A binder for this site on NAD kinase (nadK) from Syntrophomonas wolfei subsp. wolfei faces a surface where acidic, basic and hydrophobic side chains lie close together. It must cover greasy groups while leaving charges either wet or paired.

Target sequence: MKIILVNNRFKENTEKKAQEIAGQLSALNVEVIIDNGLDEPYAGTVDFIMVLGGDGTMLRAARRYGQRAIPVLGVNMGTVGFLSNIEINELAEYLPLILREEYSLEARMMLEVAVFQQQSLLTRVFCLNELLLRSNSPRMLSFALEISGQKLEPYRGDGLIVSTTTGSTAYSLSAGGPIADPQLDAFIVTPVASHIINKRPLVVSPEREISLHLLEEREAIIGIDGQIKMDFGAENRVLIKRAPHPLLMVNLKAKPFFTSIDRSLQRQ

Starting antibody Fv: VH: EVQLVQSGAEVKKPGASVKVSCKASGYTFTNYWIHWVRQAPGQGLEWIGGINPSGGYTTYRRKFQGRVTMTADTSTSTVYMELSSLRSEDTAVYYCTRDYEGTYLVSPDYWGQGTLVTVSS VL: DVQVTQSPSSLSASVGDRVTITCRSSQSLANDYGNTFLSWYLHKPGKAPQLLIYGISNRFSGVPDRFSGSGSGTDFTLTISSLQPEDFATYYCLQGTHQPYTFGQGTKVEIK

Predicted complex (target, then binder):
Amino acid sequence: MKIILVNNRFKENTEKKAQEIAGQLSALNVEVIIDNGLDEPYAGTVDFIMVLGGDGTMLRAARRYGQRAIPVLGVNMGTVGFLSNIEINELAEYLPLILREEYSLEARMMLEVAVFQQQSLLTRVFCLNELLLRSNSPRMLSFALEISGQKLEPYRGDGLIVSTTTGSTAYSLSAGGPIADPQLDAFIVTPVASHIINKRPLVVSPEREISLHLLEEREAIIGIDGQIKMDFGAENRVLIKRAPHPLLMVNLKAKPFFTSIDRSLQRQ
Amino acid sequence: EVQLVQSGAEVKKPGASVKVSCKASGYTFTNYWIHWVRQAPGQGLEWIGGINPSGGYTTYRRKFQGRVTMTADTSTSTVYMELSSLRSEDTAVYYCTRDYEGTYLVSPDYWGQGTLVTVSS
Amino acid sequence: DVQVTQSPSSLSASVGDRVTITCRSSQSLANDYGNTFLSWYLHKPGKAPQLLIYGISNRFSGVPDRFSGSGSGTDFTLTISSLQPEDFATYYCLQGTHQPYTFGQGTKVEIK
Repeated sequence: MKIILVNNRFKENTEKKAQEIAGQLSALNVEVIIDNGLDEPYAGTVDFIMVLGGDGTMLRAARRYGQRAIPVLGVNMGTVGFLSNIEINELAEYLPLILREEYSLEARMMLEVAVFQQQSLLTRVFCLNELLLRSNSPRMLSFALEISGQKLEPYRGDGLIVSTTTGSTAYSLSAGGPIADPQLDAFIVTPVASHIINKRPLVVSPEREISLHLLEEREAIIGIDGQIKMDFGAENRVLIKRAPHPLLMVNLKAKPFFTSIDRSLQRQ
Repeated sequence: EVQLVQSGAEVKKPGASVKVSCKASGYTFTNYWIHWVRQAPGQGLEWIGGINPSGGYTTYRRKFQGRVTMTADTSTSTVYMELSSLRSEDTAVYYCTRDYEGTYLVSPDYWGQGTLVTVSS
Repeated sequence: DVQVTQSPSSLSASVGDRVTITCRSSQSLANDYGNTFLSWYLHKPGKAPQLLIYGISNRFSGVPDRFSGSGSGTDFTLTISSLQPEDFATYYCLQGTHQPYTFGQGTKVEIK
């Protein structure tokens, strides 16, 4: 059995704990690859991914490995979030179940984001929470949104969020979007400080294609999961689709979404 | 071992252009942004812009927009910064630096040795 | 642009002294996920800047324990618990959360 152990190199305690866990797994004849974010994503075949950290570390793991259909377990090491399943002090209790593959999987929709300059693909990234288009200056943006080729009336404001249901509790919520059940597949399209009064959040079928481009020259950015940022100008277009594969989240311990929601949001 | 090695000092006249190189080694070049930061004599540090070598994405500070061009050559793991229409106030030491974790949320970790560009008439 | 102001602009200290440098931003440096990209650098003339602290409080590899960072929101602090001879330099904070990325104006730490 081969496992990737994902940690956040910015936190010394996480690195030490990752080494301890790797040692424990190696003693059980489990091959462990540590991904602390310094190197390329491991390209070889693995059976399981264990994420040590909060939601931010899970977001990076999802972008690196989410399209490979590998089970991913979130292990909380401090701050309660939406994406961890067990606490670090419970890992020893659940480790036998992990090794015997006695767990369920929950699929979480991901976005495929493709950025173009004219007709040329510049980059393609996957994300778990959201794409943010926003102004990079005090001036508002004027931009076009197309949904499966259907052009909506132009947007004017600070920007737009295209979120998954998993991302509905992240930036989309702060911008006035709904909380969505993460078991649903949908896009949530949330305007950011819109000056157009009839531009409300939209819930959109995951089978749609969403396209964004600027209608005038402005300094803008595309943000991915609040962790990747790209310049976006009048020469660019972004295309957003449901990613080919969902993130497969491991479920060892029941974690009721609705009964925990106030507590989890207060800690953000 | 991560290293960023820059080209040598340059002396230019006002109105000219300068192209500074930054050769990276010891890591996967296309996974990390390279940023450029300068320090004029007696002044603090000033961010100029950055480039993602993978797709050639650039971001420039507004005051340099239209005068700066950053390019990357993945075959040599080298980033170039070209600054045109030089003025005497562009006299500075220019540094390239690698973004921590390869994201646009900047935390520069490794820096080149610096390149002095002198603009004088 | 996000303004980042260091205090003091210079100070004189002796080896062994505790030194505190502050960095204040014109707006919150926390992103929408609560992550803050504030870092501290040491810079000596003729040398490249050196990363000391990233993400407010995390020491970069090889940085001695006498360096520590703290703060939140708009107010941040670098502390040198016992100043050493090699610590006489100019210190900069950097906000890497909002473009354009901006450095503080610098704090020169000189031998008394």

Numbering is sequential along each chain, without an antibody scheme. All structures and changes in binding are computed predictions, unconfirmed by measurement. Each candidate is built on and compared with the baseline, the best design so far.

## Candidate 1

Problem: The starting Fv has no reliable pose, so its contacts are unknown. What do light-chain Asn31Asp and Asp32Ser in CDR-L1 do?

Solution: The candidate ranks just as poorly. Moving the negative charge by one position leaves the pose unresolved, and the baseline stands.

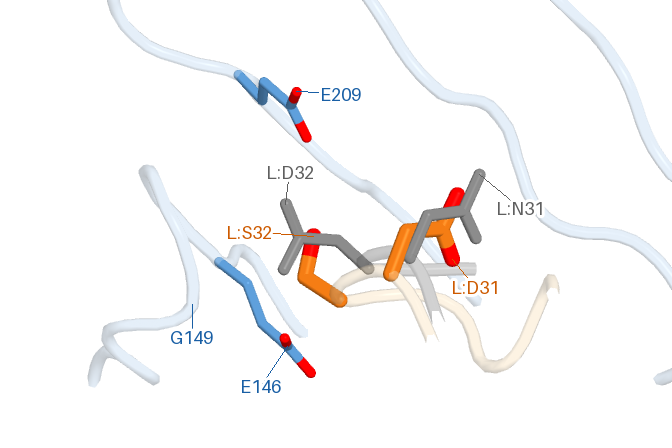
Light-chain Asn31Asp and Asp32Ser, old binder overlaid on the new pose, with old side chains gray, new ones orange and target Glu146, Gly149 and Glu209 blue. The close-ups each come from a single predicted structure, whose polar contacts are dashed; the text follows the consensus of the predictions, so the two can differ.

## Candidate 2

Problem: With contacts still unknown, what follows from heavy-chain Tyr57Trp in CDR-H2 and light-chain Asn58Tyr in CDR-L2?

Solution: The ranking stays equally poor. The larger aromatics yield no dependable pose and are dropped.

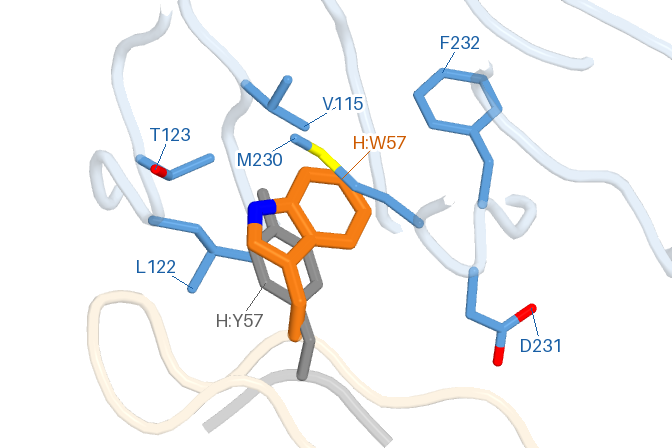
Heavy-chain Tyr57Trp with target Leu122, Thr123, Met230 and Asp231.

## Candidate 3

Problem: What if light-chain Asn31Asp and Asp32Ser are joined by Asn35Glu in the same unplaced loop?

Solution: This ranks better and becomes the baseline. Comparison with candidate 1 points to Glu35, perhaps through its added charge, but the pose remains too uncertain to assign partners.

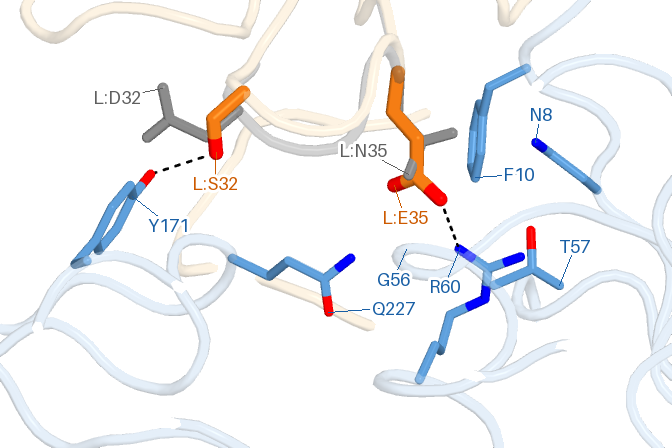
Light-chain Asn35Glu and Asp32Ser, old binder overlaid on the new pose, with target Asn8, Phe10, Arg60 and Tyr171.

## Candidate 4

Problem: Heavy-chain Thr28Lys in CDR-H1 and light-chain Glu35Asp replace residues with undefined contacts. How do they fare?

Solution: The ranking hardly moves, and neither is kept. Contacts can now be read, however: Asp35 hydrogen-bonds to target Asn8, rests against Phe10 and forms salt bridges with Lys11 and Arg60. Heavy-chain Lys28 only grazes target Glu40.

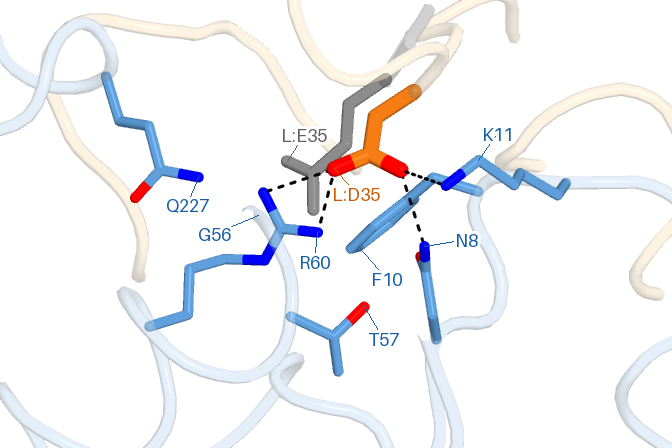
Light-chain Glu35Asp with target Asn8, Phe10, Lys11 and Arg60.

## Candidate 5

Problem: The baseline still lacks a trustworthy pose. What comes of heavy-chain Trp33Tyr in CDR-H1, Gly102Asp and Val106Phe in CDR-H3, plus light-chain Glu35Asp?

Solution: The modelled interface improves greatly, and all four carry forward. Asp35 hydrogen-bonds to target Asn8, lies against Phe10 and pairs with Lys11. Heavy-chain Asp102 brushes target Ile228, while the new aromatics have no lasting partners. Asp35 also appeared in candidate 4 without a gain, so no single substitution earns the credit.

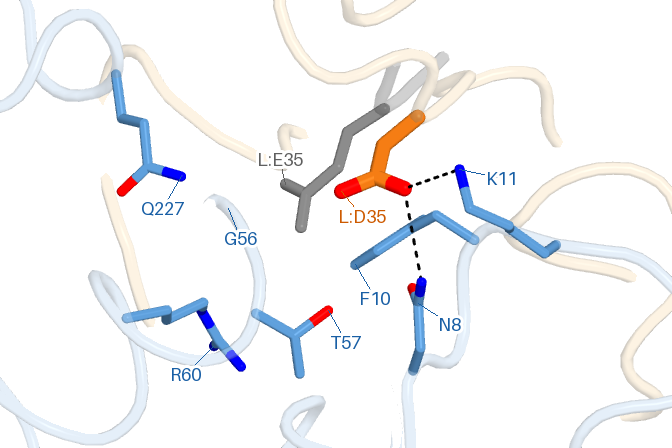
Light-chain Glu35Asp beside target Asn8, Phe10, Lys11 and Arg60.

## Candidate 6

Problem: Heavy-chain Tyr33 makes no persistent target contact. Does reverting it with Tyr33Trp matter?

Solution: It ranks slightly worse, so tyrosine stays. Tryptophan also finds no partner. Heavy-chain Leu105 loses target Arg9, although heavy-chain Glu101 gains a salt bridge to target Arg64. The smaller ring may help indirectly, by shaping neighboring loops.

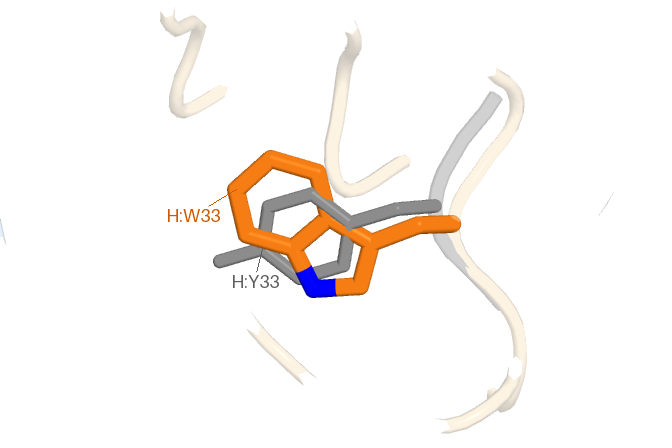
Heavy-chain Tyr33Trp, with no target residue near enough to draw.

## Candidate 7

Problem: Light-chain Ser32 skims target Gly226, and light-chain His98 in CDR-L3 has no stable partner. What do Ser32Asp and His98Asp do?

Solution: Together they are expected to enhance affinity slightly, and both enter the baseline. Asp32 hydrogen-bonds to target Tyr171, and Asp98 forms a salt bridge with target Lys229. Either carboxylate could account for the gain.

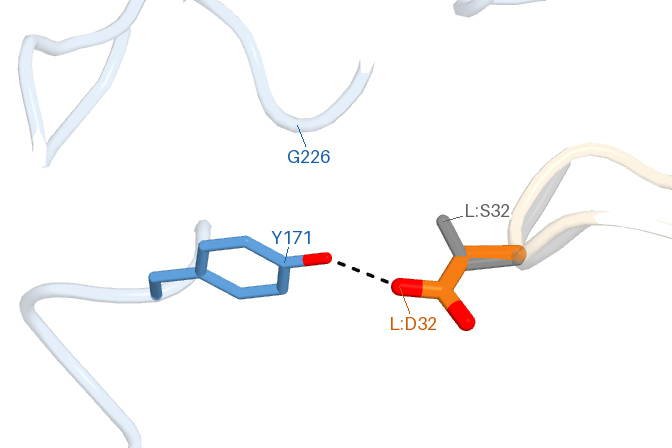
Light-chain Ser32Asp with target Tyr171 and Gly226.

## Candidate 8

Problem: Heavy-chain Asp102 now rests on target Ile228, and heavy-chain Ser107 grazes target Phe10. How do Asp102Gly and Ser107Ala fare?

Solution: They rank about level, leaving the baseline in place. Gly102 gives up the packing, Ala107 brushes target Leu38, and light-chain Gly34 loses its backbone hydrogen bond to target Lys11.

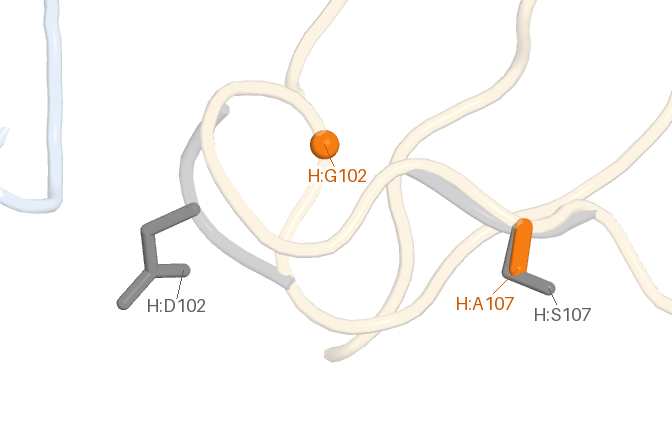
Heavy-chain Asp102Gly and Ser107Ala, old binder overlaid on the new pose, with no target residue in drawing range.

## Candidate 9

Problem: Heavy-chain Asp99 has no lasting target contact. What if Asp99Glu accompanies Asp102Gly, which removes the side chain on target Ile228?

Solution: Predicted affinity is essentially unchanged, and neither is kept. Neither new residue engages the target. Light-chain Asn58 gains contacts with target Arg9, possibly offsetting the lost bond between light-chain Gly34 and target Lys11.

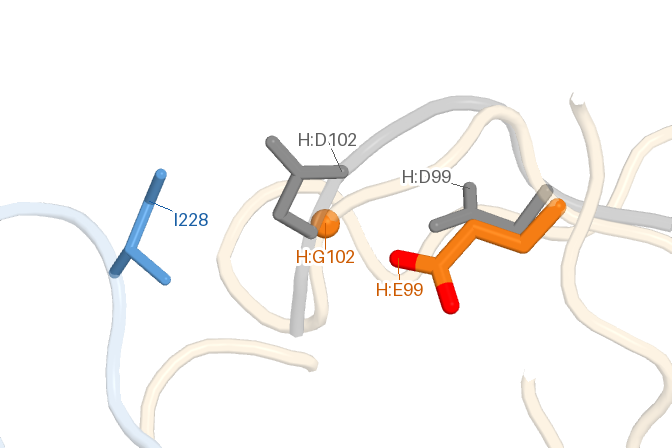
Heavy-chain Asp99Glu and Asp102Gly with target Ile228.

## Candidate 10

Problem: Light-chain Asp98 pairs with target Lys229. What does Asp98Trp do?

Solution: The ranking is much the same, and Asp98 stays. Tryptophan finds no steady partner, but heavy-chain Glu101 gains contacts with target Arg60 and Arg64, among other shifts. The Lys229 salt bridge appears replaceable.

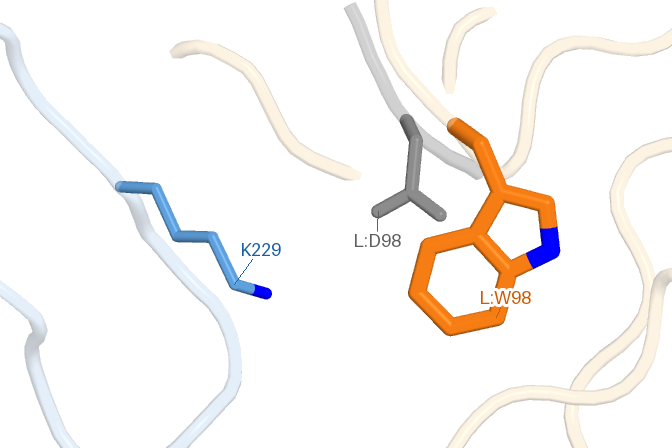
Light-chain Asp98Trp with target Lys229.

## Candidate 11

Problem: Heavy-chain Phe106 lacks a stable contact, and light-chain Ser57 in CDR-L2 skims target Glu12 and Asn13. What follows from Phe106Tyr with Ser57Thr?

Solution: The modelled interface holds about level, so the baseline stands. Tyr106 remains unengaged, and Thr57 grazes target Glu12. Changes elsewhere may cancel: for example, heavy-chain Asp102 gains a salt bridge to target Arg60 while light-chain Asp35 loses one to target Lys11.

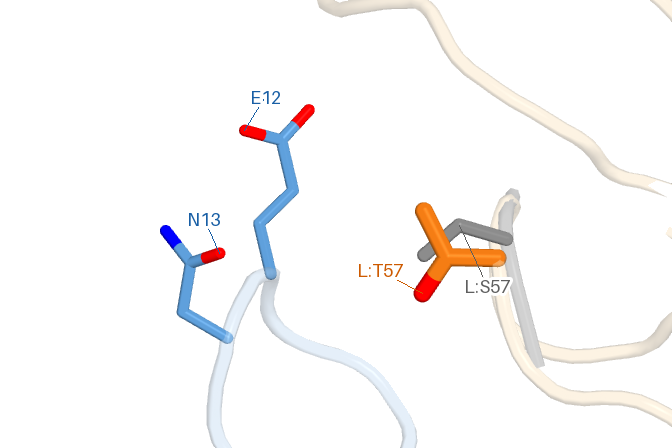
Light-chain Ser57Thr with target Glu12 and Asn13.

## Candidate 12

Problem: What about combining heavy-chain Asp102Gly, at the contact with target Ile228, and light-chain Ser57Thr, beside target Glu12 and Asn13?

Solution: The pair ranks slightly better and is carried forward. Gly102 has no steady contact, and Thr57 brushes the same neighbors. Heavy-chain Glu101 gains a salt bridge to target Arg64, and light-chain Tyr54 settles against target Phe10. Neither substitution brought a gain in earlier pairings, suggesting a small, indirect effect that depends on context.

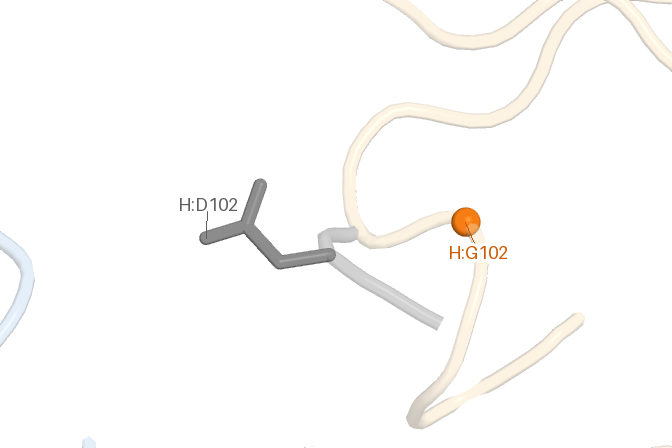
Heavy-chain Asp102Gly, old binder overlaid on the new pose, with no target residue close enough to show.

## Candidate 13

Problem: Light-chain Phe37 lies against target Phe10. How does Phe37Met fare?

Solution: Little changes in the ranking, and Phe37 stays. Methionine covers the same ring while contacts elsewhere reshuffle, suggesting that a flexible hydrophobic side chain also serves.

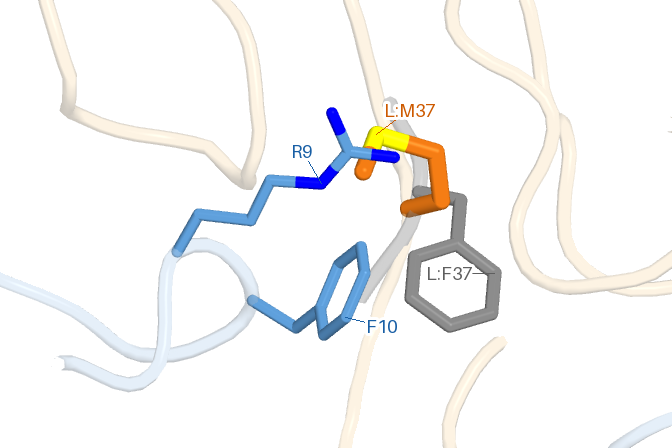
Light-chain Phe37Met with target Arg9 and Phe10.

## Candidate 14

Problem: Light-chain Tyr33 nestles against target Asp55, Gly56, Leu59 and Gln227, its backbone bonding to Lys11. Light-chain framework Tyr54 covers target Arg9, Phe10 and Leu38. What do Tyr33Ala and Tyr54Phe do?

Solution: The modelled interface deteriorates, and both are dropped. Ala33 retains only the backbone bond, while Phe54 keeps target Arg9 and Leu38 but loses Phe10. Removing the Tyr33 ring is the likelier cause, though neither substitution is tested alone.

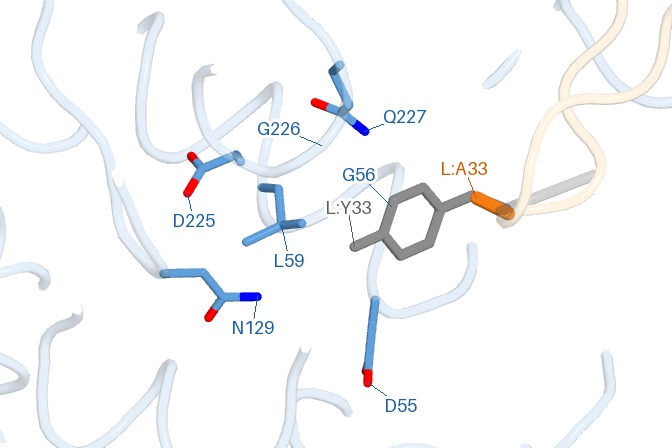
Light-chain Tyr33Ala with target Asp55, Gly56, Leu59 and Gln227.

## Candidate 15

Problem: Heavy-chain Tyr57 rests on target Leu122 and Met230 and hydrogen-bonds to the Asp231 backbone. Heavy-chain Gly102 is unengaged, and light-chain Thr57 skims target Glu12 and Asn13. What comes of heavy-chain Tyr57Trp and Gly102Ser with light-chain Thr57Ser?

Solution: They are expected to reduce affinity greatly, and none is kept. Trp57 packs but lacks the hydrogen bond, Ser102 grazes target Val125 and Ile228, and Ser57 engages target Glu12 and Asn13. Despite new packing elsewhere, heavy-chain Tyr32, Thr59 and Glu101 lose interactions with target Glu40, Asp231 and Arg64 respectively, which may explain the fall.

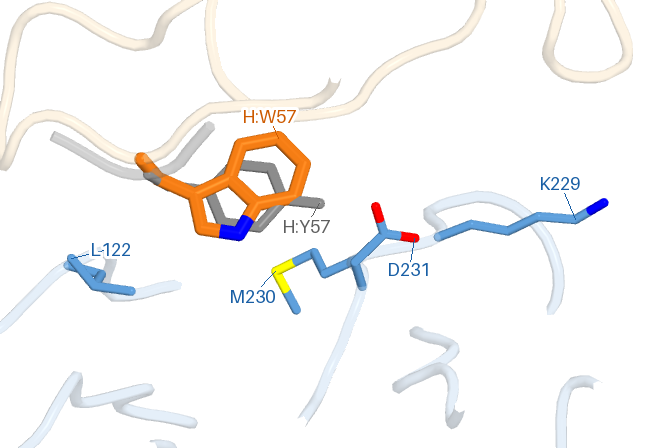
Heavy-chain Tyr57Trp with target Leu122, Lys229, Met230 and Asp231.

## Candidate 16

Problem: From the same baseline contacts, what do heavy-chain Tyr57Trp and light-chain Thr57Ser do by themselves?

Solution: They rank slightly worse and are dropped. Trp57 covers target Leu122, Thr123, Met230 and Asp231 without the hydrogen bond, a possible cost, and Ser57 has no steady partner. The comparison implicates heavy-chain Gly102Ser in candidate 15's larger fall. Bulk alone cannot explain that, since aspartate is tolerated there in earlier baselines.

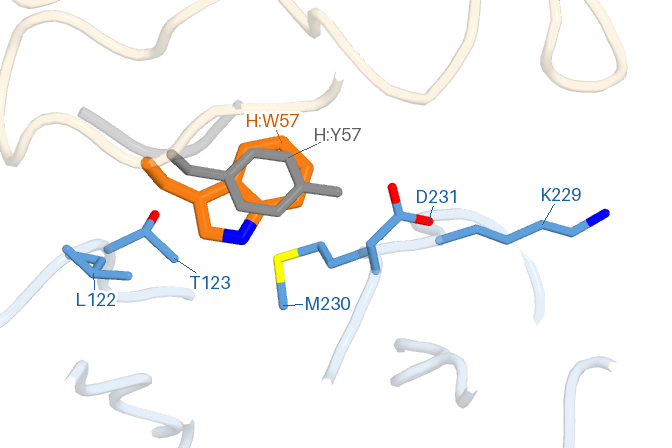
Heavy-chain Tyr57Trp with target Leu122, Thr123, Met230 and Asp231.

## What the predictions favor

Candidate 12 is best overall, ranking far better than the start with a confidently modelled interface. It carries heavy-chain Trp33Tyr and Val106Phe, and light-chain Asn31Asp, Asn35Asp, Ser57Thr and His98Asp.

Final sequence: VH: EVQLVQSGAEVKKPGASVKVSCKASGYTFTNYYIHWVRQAPGQGLEWIGGINPSGGYTTYRRKFQGRVTMTADTSTSTVYMELSSLRSEDTAVYYCTRDYEGTYLFSPDYWGQGTLVTVSS VL: DVQVTQSPSSLSASVGDRVTITCRSSQSLADDYGDTFLSWYLHKPGKAPQLLIYGITNRFSGVPDRFSGSGSGTDFTLTISSLQPEDFATYYCLQGTDQPYTFGQGTKVEIK

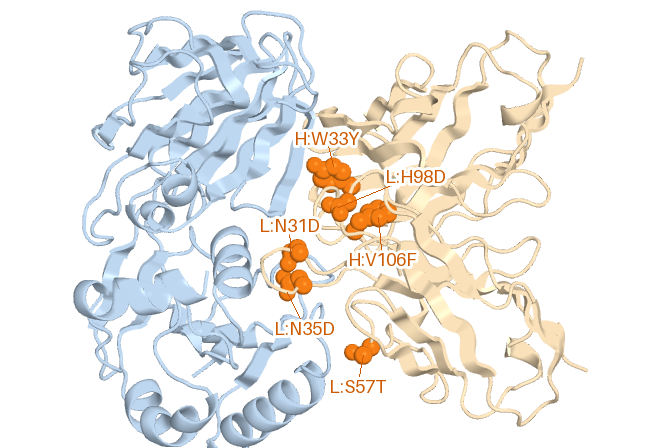
The whole final complex, target pale blue and binder pale orange, with side chains that differ from the start as orange spheres.

The predictions favor hydrophobic cover for target Phe10, supplied by light-chain Phe37 and Tyr54 and heavy-chain Leu105. Tyrosines carry other patches: light-chain Tyr33 against target Asp55, Gly56 and Leu59, heavy-chain Tyr57 against target Leu122 and Met230, heavy-chain Tyr104 against target Gln227 and Ile228, and heavy-chain Tyr32 and Tyr100 against target Asp39 and Glu40.

They also favor acids facing the target's donors and positive charges: light-chain Asp35 by target Asn8, heavy-chain Glu101 by target Arg60 and Arg64, and, less critically, light-chain Asp98 by target Lys229. Heavy-chain Arg62 and Arg98, never varied, pair with target Glu219 and Asp39.

In the heavy chain, the models prefer tyrosine at 33 and glycine or aspartate at 102. They disfavor trimming light-chain Tyr33 and Tyr54 together, and combining heavy-chain Trp57 with light-chain Ser57, especially alongside heavy-chain Ser102.